# Nanobody mutations against B5T-overexpressed gene protein

The target is B5T-overexpressed gene protein: MAAPCKAVIVPGNGGEDMATHGWYSWVKRKLEQIPGFQCLAKNMPDPITARESIWLPFMETELHCDEETIIIGHSSGAIAAMRYAETHRVCAIVLVSAYTSDLGDDNERASGYFSRPWQWEKIKANCPHIVQFGSTDDPFLPWKEQQEVANRLEAKLYRFTDRGHFQNTEFHELVSVVKSMLEVPG

The starting nanobody, numbered sequentially along its chain: DVQLVESGGGLVQAGGSLRLSCAASGFTISDASLYWGRQAPGKGREWVSGINKNDRFIYYADSVKGRFTISRDNAKNTLYLQMNNLKPEDTALYYCARVEPGMPPKNYWGQGTQVTVSS

Co-folded model of the target and the binder:
């Protein structure tokens, strides 16, 4: 039983190359060491505004997010993962630097993700495993919004005080969490 | 002070070409992510093309792929957009932008140069 799960990494907005920015390629390489497990990380269209009307269809058609997929979302990618799970069944979401509002910013407002209430119960109904990484010293995201996500989704929250916006180049804790979802030793 | 000054716009017949320039001052363009955006009358702003620092990532909107080419000349601190096979729907005010990665990204815009494509 059980086809192996797969993972998709959805980045933050800002136009950075996923092959060289932050922890994305490092995590992809570590997860690909798991036999039979795929991890997909593609540079996104509309990379600055990350419009919902562009990113969610891309996640479905080009990243193939489905009920066997673990979506690993960072910042804007965490927001996209949550909106995707409102209407699509997925295996899990792993949220890094999640938040709830447009932060009073025109670029975030233009993205479309914050124009309507969050459907917290639909996300939980479509996604049996919700993990969240948050840091209280994030210079961009108020802790209150990160905590709100964890409370409303009943996420397993890994709370840090020194990881900023998670722009680190290695992310051992994330790899460990994904492996534990697959019941892989190590 | 960061400044971006666009030039090269004008009136052109459908099927024609234009080359837009964006002269940058106050920063070194090879250290920055630079984008072209456009805004047609009555429409929202659209990202058209972009190039990140060190030229490792080049973005084109689907509507312009194969027709537009972004480039930069680091010695002249200038960004370019070569626009070929222009269509009336390309008519817009074209802006150069410096985009600083972060949350949210910070966008530093020029004043724009008008491109008008006649049918």
């Amino acid at each position: 039983m059980a086809a192996p799960c797969k993972a998709v990494i959805v980045p933050g907005n800002g136009g950075e190359d996923m092959a060289t920015h932050g922890w994305y390629s490092w995590v992809k390489r570590k997860l690909e060491q798991i036999p039979g497990f795929q991890c997909l990380a593609k540079n996104m269209p509309d990379p600055i505004t990350a419009r919902e009307s562009i990113w969610l269809p891309f996640m479905e058609t080009e990243l193939h997010c489905d009920e066997e997929t673990i979506i690993i979302g960072h910042s804007s990618g965490a927001i996209a993962a949550m909106r995707y799970a409102e209407t699509h069944r997925v295996c899990a979401i792993v949220l890094v630097s999640a938040y709830t509002s447009d932060l009073g910013d025109d670029n975030e407002r233009a993205s479309g993700y914050f124009s309507r209430p969050w459907q917290w119960e639909k996300i939980k109904a479509n996604c049996p495993h919700i993990v969240q990484f948050g840091s209280t010293d994030d210079p961009f995201l108020p802790w209150k919004e990160q905590q709100e996500v964890a409370n409303r989704l009943e996420a397993k929250l890994y709370r840090f005080t020194d990881r900023g916006h998670f722009q680190n180049t290695e992310f051992h804790e994330l790899v460990s969490v994904v492996k534990s979802m697959l019941e892989v030793p190590g | 002070d960061v400044q971006l000054v666009e030039s090269g716009g004008g009136l052109v017949q459908a099927g024609g070409s234009l080359r837009l320039s964006c002269a940058a001052s106050g920063f070194t363009i090879s250290d920055a992510s630079l984008y072209w955006g456009r805004q047609a009358p009555g429409k929202g702003r659209e990202w058209v093309s972009g190039i990140n620092k060190n030229d490792r990532f080049i973005y084109y909107a689907d509507s312009v792929k194969g027709r537009f080419t972004i480039s930069r000349d680091n010695a002249k601190n200038t960004l370019y957009l070569q626009m070929n096979n222009l269509k009336p729907e390309d008519t817009a005010l074209y802006y150069c932008a410096r985009v600083e990665p972060g949350m949210p990204p910070k966008n530093y815009w020029g004043q724009g140069t008008q491109v008008t494509v006649s049918s």

All structures and binding outcomes here are computed predictions, and none comes from an assay.

## Y35->E

In the binder's CDR1, Y35 rests against target P47 and I48. Could glutamate here strengthen binding over the starting design?

No, it is predicted to reduce binding, and the candidate has no reliable placement on the target. A charged carboxylate is probably a poor substitute for a broad ring beside these nonpolar side chains.

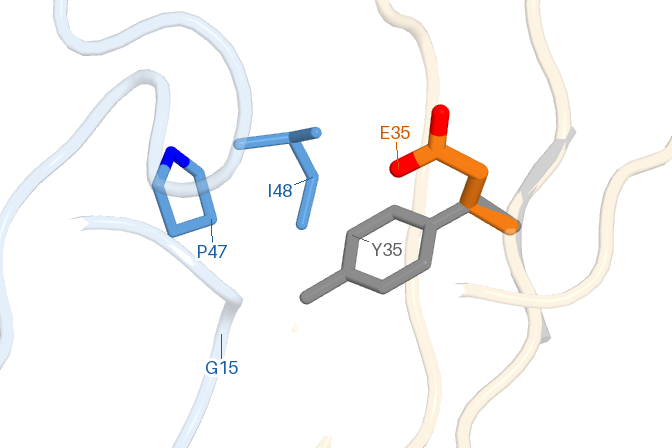
Y35->E overlaid on the earlier pose, with the old side chain gray, the new one orange and target G15, P47 and I48 blue. Throughout, dashed lines are the polar contacts of just the one model drawn; the text follows the consensus of the predictions, so the two can differ.

## P105->R

The binder's CDR3 residue P105 touches target N13. Does arginine here give better affinity than the starting design has?

No, predicted affinity is poorer. The bound arrangement is too uncertain to assign new contacts. Proline restricts the backbone, so replacing it may loosen a loop shape that suits the target.

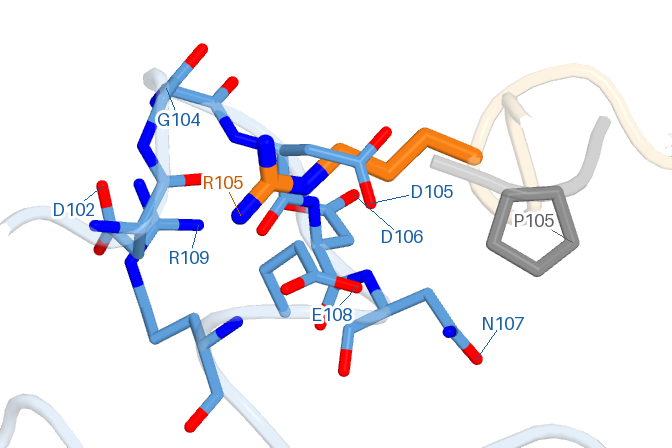
P105->R overlaid on the earlier pose, with target residues D102 through R109.

## P105->E

Does replacing the same binder proline, next to target N13, with glutamate compromise recognition?

Yes, recognition is expected to suffer, and again no dependable pose emerges. Since both charges do worse, the loss of proline's compact ring is a likelier cause than the sign of the charge.

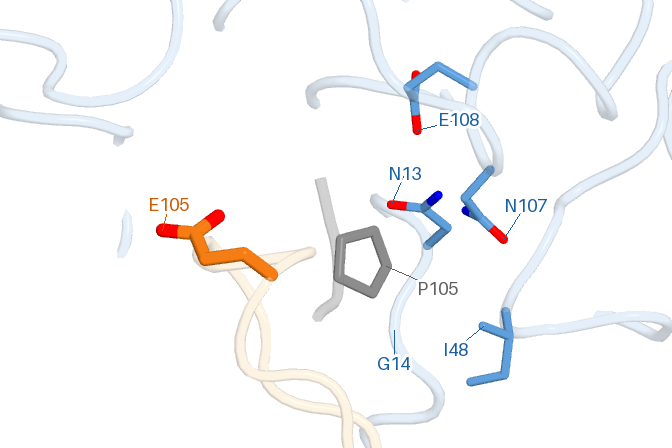
P105->E overlaid on the earlier pose, with target N13, G14, I48, N107 and E108.

## G102->L

The binder's G102, in CDR3, only grazes target N13 and F140. How is a candidate with leucine here expected to compare with the starting design?

Predicted binding improves greatly, making this the best design so far, and L102 is carried forward. The leucine itself makes no lasting target contact. Elsewhere, binder N52 and Y59 gain hydrogen bonds to the backbones of target G15 and D46, respectively, and binder M103 exchanges contact with target E108 for L141. The benefit may be indirect: leucine allows fewer backbone conformations than glycine and could steady CDR3.

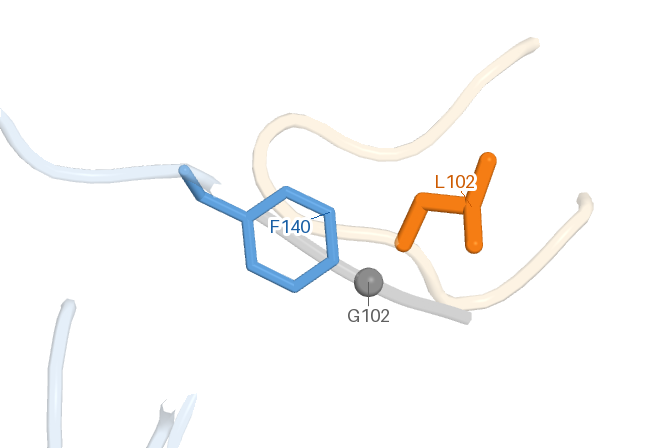
G102->L, shown with target F140.

## F57->Y

In CDR2, binder F57 lies against target N43 and P47. Could tyrosine, which adds a hydroxyl to the ring, boost binding?

No, modelled binding falls far below that of the best design so far, and the pose becomes uncertain. One possible reason is that the hydroxyl finds neither room nor a partner to replace the water it must shed.

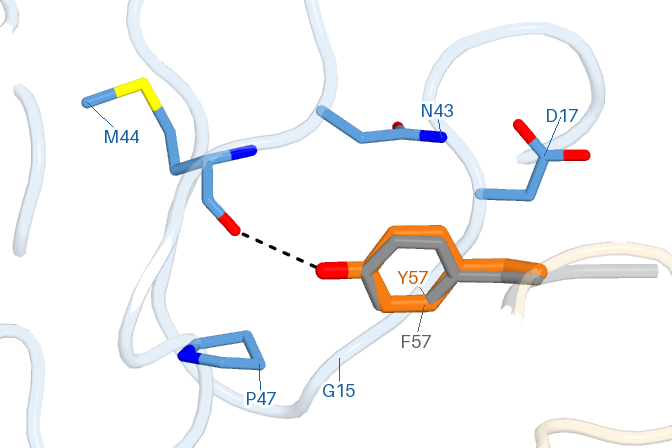
F57->Y, shown with target G15, D17, N43, M44 and P47.

## M103->R

The binder's M103 extends from CDR3 among target Y99, F140, L141 and H165. Does arginine here give better affinity than the best design so far has?

No, computed affinity is much poorer, with no trustworthy bound arrangement. Methionine is flexible and nonpolar, a good match for this largely aromatic and hydrophobic cluster. Burying arginine's charge there is probably costly.

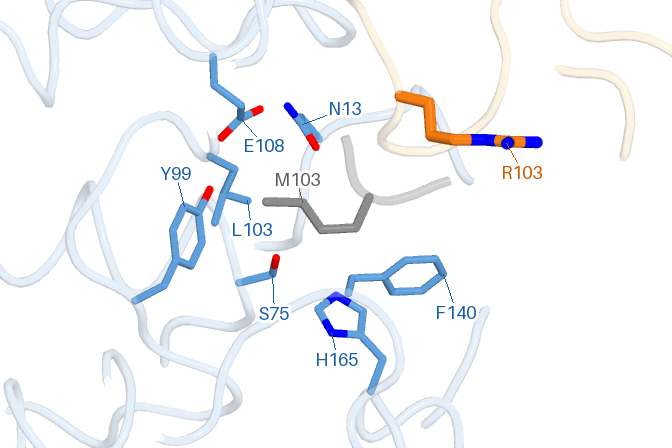
M103->R overlaid on the earlier pose, with target residues including Y99, F140 and H165.

## P104->L

Next along CDR3, binder P104 meets target L103, D105 and E108. Does a mutation to leucine compromise recognition?

Yes, predicted recognition is severely compromised, and the candidate cannot be placed with confidence. Leucine keeps the position nonpolar, which suggests that proline's particular shape or backbone constraint is what matters.

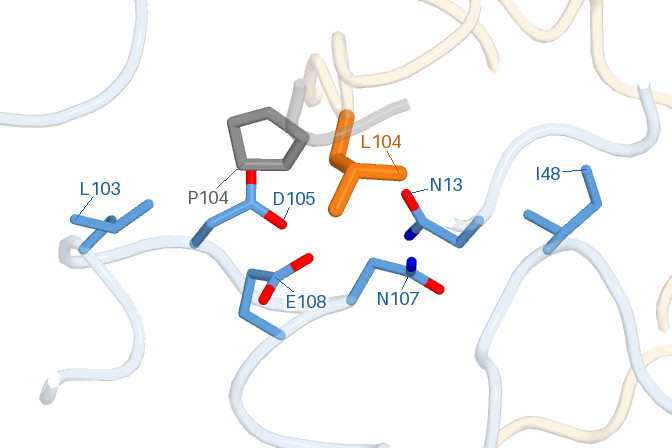
P104->L, shown with target residues including L103, D105 and E108.

## R56->T

The binder's R56, in CDR2, forms a salt bridge with target D17 and leans on T20. What is expected of threonine here, relative to the best design so far?

Binding is predicted to improve, so T56 is carried forward with L102. Threonine only brushes target D17 and T20, and the contacts do not explain the gain. An exposed salt bridge can contribute little once desolvation and the ordering of a long side chain are paid for, which may be the case here.

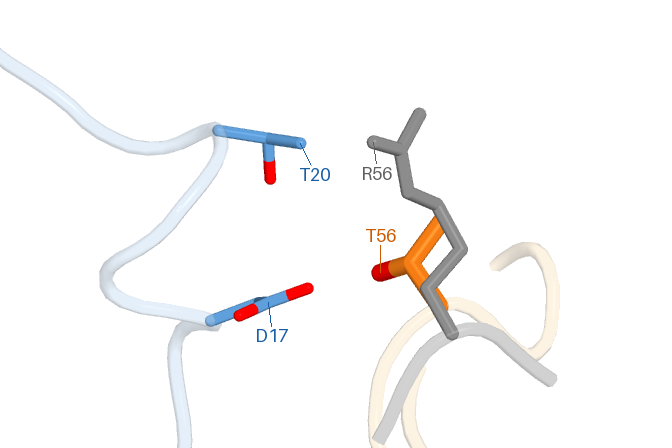
R56->T, shown with target D17 and T20.

## Y35->E

In the best design so far, binder Y35 still sits against target P47 and I48. Could glutamate boost binding in this changed background?

No, it is predicted to reduce binding sharply, again leaving no reliable pose. A loss in both backgrounds supports the idea that this nonpolar patch is better covered by a ring than by a short, charged side chain.

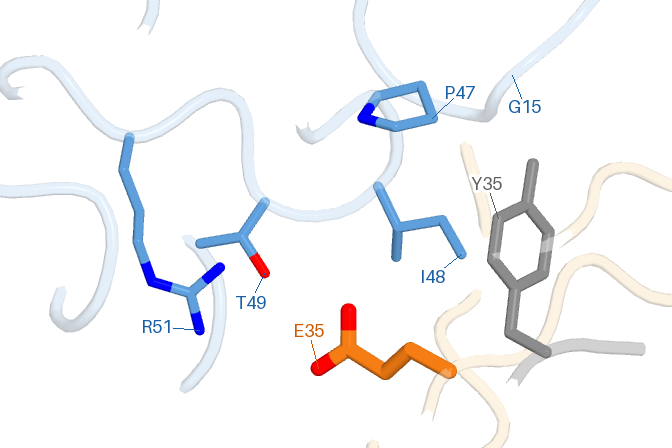
Y35->E, shown with target G15, P47, I48, T49 and R51.

## N107->I

The binder's N107, in CDR3, makes only glancing contact with target I48 and the target's own N107. Does isoleucine give better affinity than the best design so far has?

Yes, predicted affinity is better, and I107 is kept along with T56 and L102. The isoleucine settles against target N107, which lies in a helix. Even a polar residue offers surface for close packing, and the branched hydrocarbon may fit that surface more snugly than asparagine does.

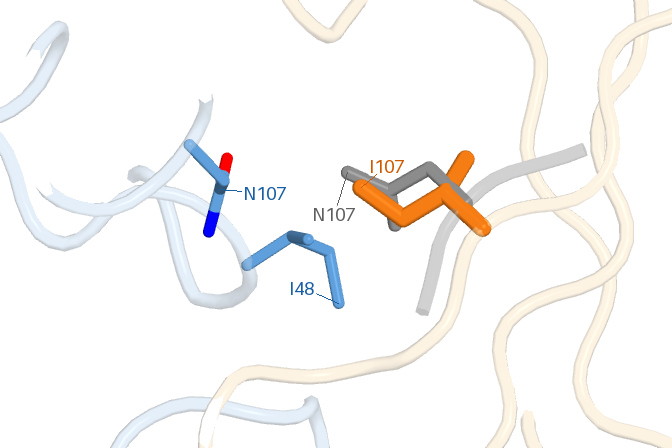
Binder N107->I, shown with target I48 and N107.

## Y35->T

Does exchanging binder Y35, which covers target P47 and I48, for the small, uncharged threonine compromise recognition?

Yes, modelled recognition is weaker than for the best design so far. T35 holds no consistent target contact, and binder Y59 loses its packing against target P45 and D46 as well as its hydrogen bond to the D46 backbone. Avoiding charge is apparently not enough: tyrosine's reach seems to matter, and may also help seat CDR2.

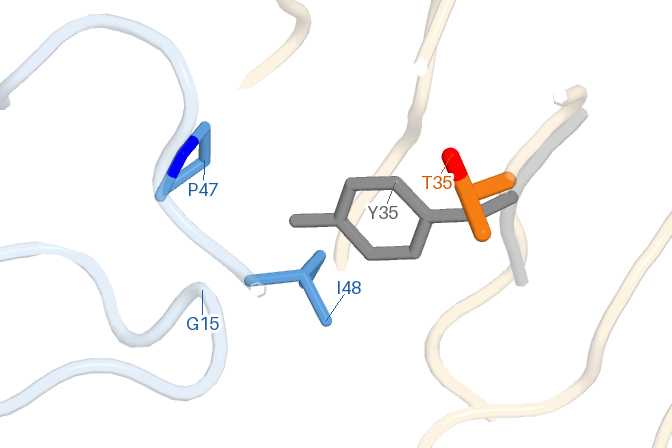
Y35->T, shown with target G15, P47 and I48.

## P104->I

Binder P104 remains in contact with target L103, D105 and E108. How is isoleucine here expected to fare against the best design so far?

Predicted binding is greatly impaired. I104 keeps target L103 and E108 but trades D105 for F140. Although binder N52 gains a hydrogen bond to the target G15 backbone, binder Y35 and F57 both lose target P47, and binder Y59 no longer packs against target D46. Removing this proline may reshape CDR3 enough to disturb the aromatic contacts across the interface.

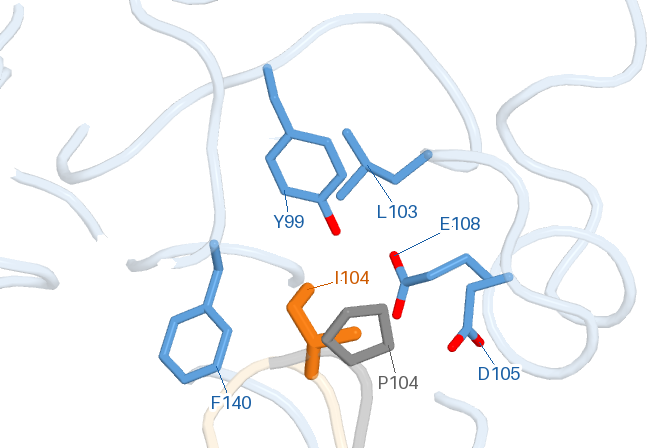
P104->I, shown with target Y99, L103, D105, E108 and F140.

## P104->R

Two of the target residues that binder P104 touches, D105 and E108, are acidic. Could a positively charged arginine boost binding?

No, computed binding drops steeply. The binder shifts on the target, and R104 lies against target F140 without pairing with either acid. Binder F57 loses target G15 and P47, while binder Y59 loses its packing with target D46. As with leucine and isoleucine, the likely problem is a loop geometry that depends on proline.

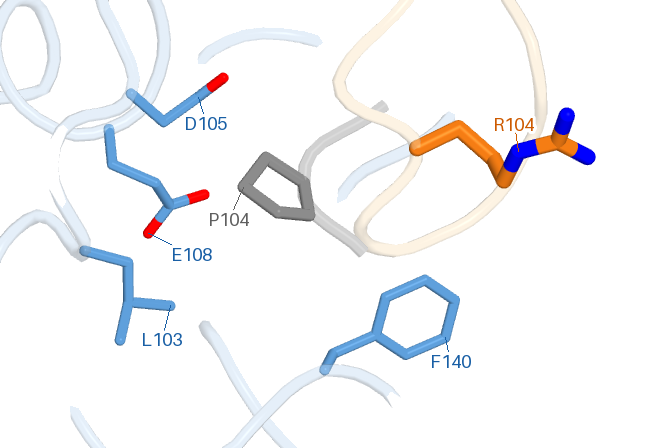
P104->R, shown with target L103, D105, E108 and F140.

## Y59->N

In CDR2, binder Y59 spans target P45, D46 and P47 and forms a hydrogen bond to the D46 backbone. Does asparagine give better affinity than the best design so far has?

No, expected affinity is far poorer, and no convincing pose results. Asparagine can form hydrogen bonds, but it probably lacks the length and flat surface needed to cover this proline-rich loop.

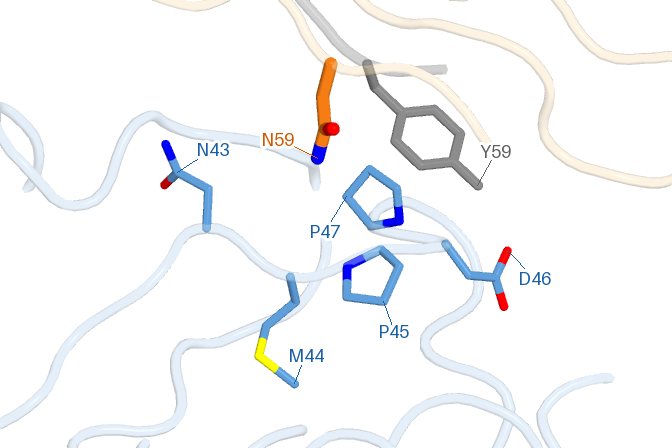
Y59->N, shown with target residues N43 through P47.

## Y59->R

Does replacing binder Y59, lying along target P45 to P47, with the long side chain of arginine compromise recognition?

Yes, recognition is predicted to suffer heavily. R59 instead contacts target N43 and forms a hydrogen bond to the M44 backbone. Binder W47 picks up target P47 but loses its hydrogen bond to T49, while binder Y35 loses target P47 and binder F57 loses target G15. Length and hydrogen bonding seem unable to replace the fit of the tyrosine ring.

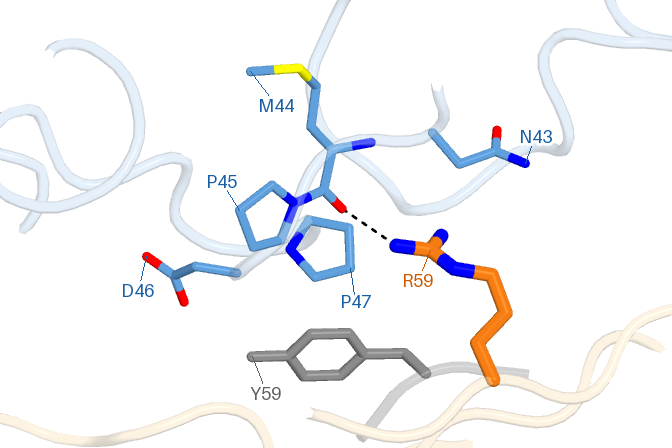
Y59->R, shown with target residues N43 through P47.

## N52->R

In the best design so far, binder N52 in CDR2 only skims target G15 and D17. What binding outcome is expected with arginine here?

Modelled binding is much worse. R52 forms a salt bridge with target E16 and presses against both E16 and D17. However, binder Y35 loses target P47, and binder F57 loses target G15 and P47. Accommodating the larger side chain may displace aromatic packing that is worth more than the new charge pair.

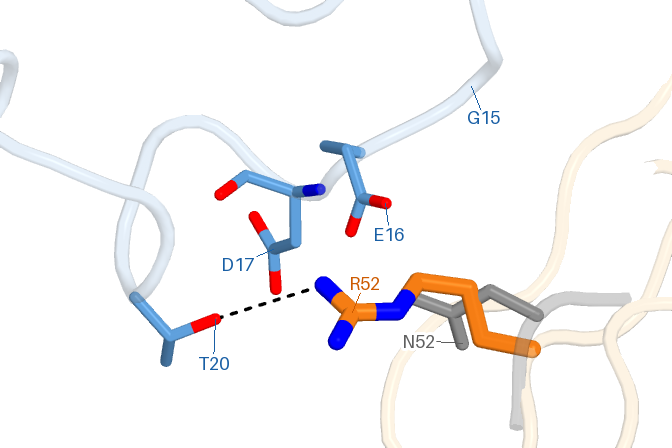
N52->R, shown with target G15, E16, D17 and T20.

## N52->G

Could trimming binder N52, with its light touch on target G15 and D17, down to glycine boost binding?

No, binding is expected to weaken. G52 has no persistent target contact, and packing is lost between binder F57 and target P47 and between binder Y59 and target D46. With both a larger and a smaller residue doing worse, asparagine may help hold CDR2 in shape.

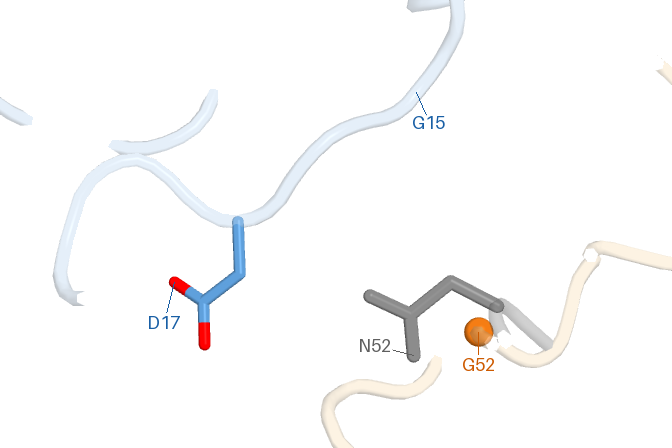
N52->G, shown with target G15 and D17.

## P105->K

Binder P105 still rests on target N13. Does lysine here give better affinity than the best design so far has?

No, predicted affinity is poorer. K105 keeps the contact with target N13 and adds a hydrogen bond to its backbone. Binder N52 also bonds to the target G15 backbone, and binder M103 gains target E108. Yet binder Y35 and F57 lose target P47, and binder Y59 loses its packing with target D46. Together with arginine and glutamate, this suggests that proline helps set how the whole binder sits.

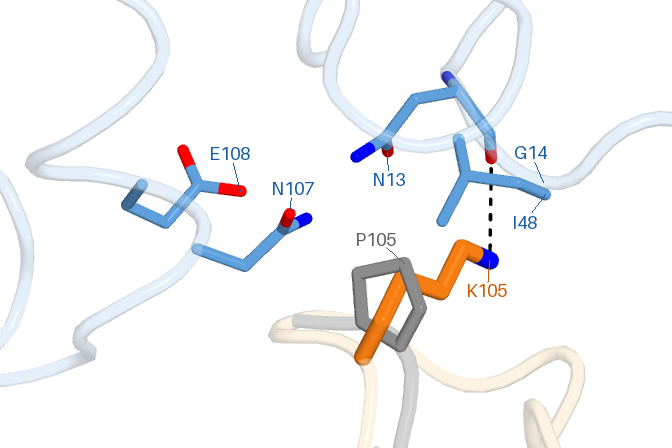
P105->K, shown with target N13, G14, I48, N107 and E108.

## The resulting design and what the target favors

The best design overall carries R56->T, G102->L and N107->I: DVQLVESGGGLVQAGGSLRLSCAASGFTISDASLYWGRQAPGKGREWVSGINKNDTFIYYADSVKGRFTISRDNAKNTLYLQMNNLKPEDTALYYCARVEPLMPPKIYWGQGTQVTVSS

It is predicted to bind far better than the starting design, and its interface is modelled with confidence. In this complex, binder L102 does rest against target F140.

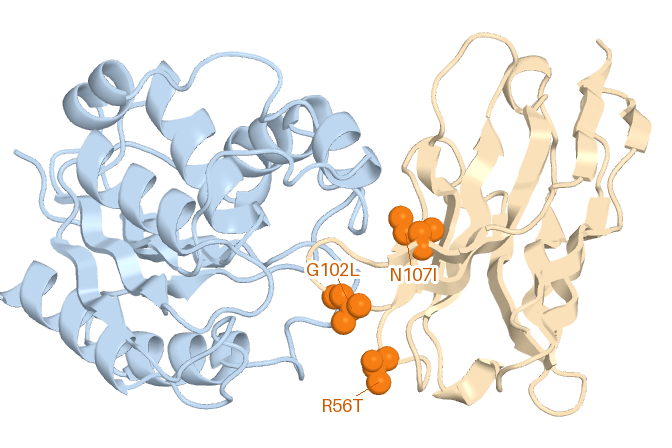
The whole final complex, with the target pale blue, the binder pale orange and the side chains changed by R56->T, G102->L and N107->I as orange spheres.

The predictions favor aromatic side chains around target P47: tyrosine at binder position 35, phenylalanine at 57, and tyrosine at 59, which also bonds to the target D46 backbone. Nearby, binder W47 and V99 contact target I48, while binder W47 and R45 form hydrogen bonds with target T49 and R51, respectively. Those three binder positions are untested, as is binder P101 against target E16.

In the binder's CDR3, the predictions favor nonpolar methionine at 103 for the cluster of target Y99, F140, L141 and H165, prolines at 104 and 105, and hydrophobic leucine and isoleucine at 102 and 107. In CDR2, they favor modest polar side chains, asparagine at 52 and threonine at 56.

They disfavor shrinking or charging the interface tyrosines, adding a hydroxyl to binder F57, putting arginine in place of binder M103, and replacing binder P104 or P105. Among these candidates, a new salt bridge or hydrogen bond does not improve predicted binding when it comes with lost aromatic packing around target P47.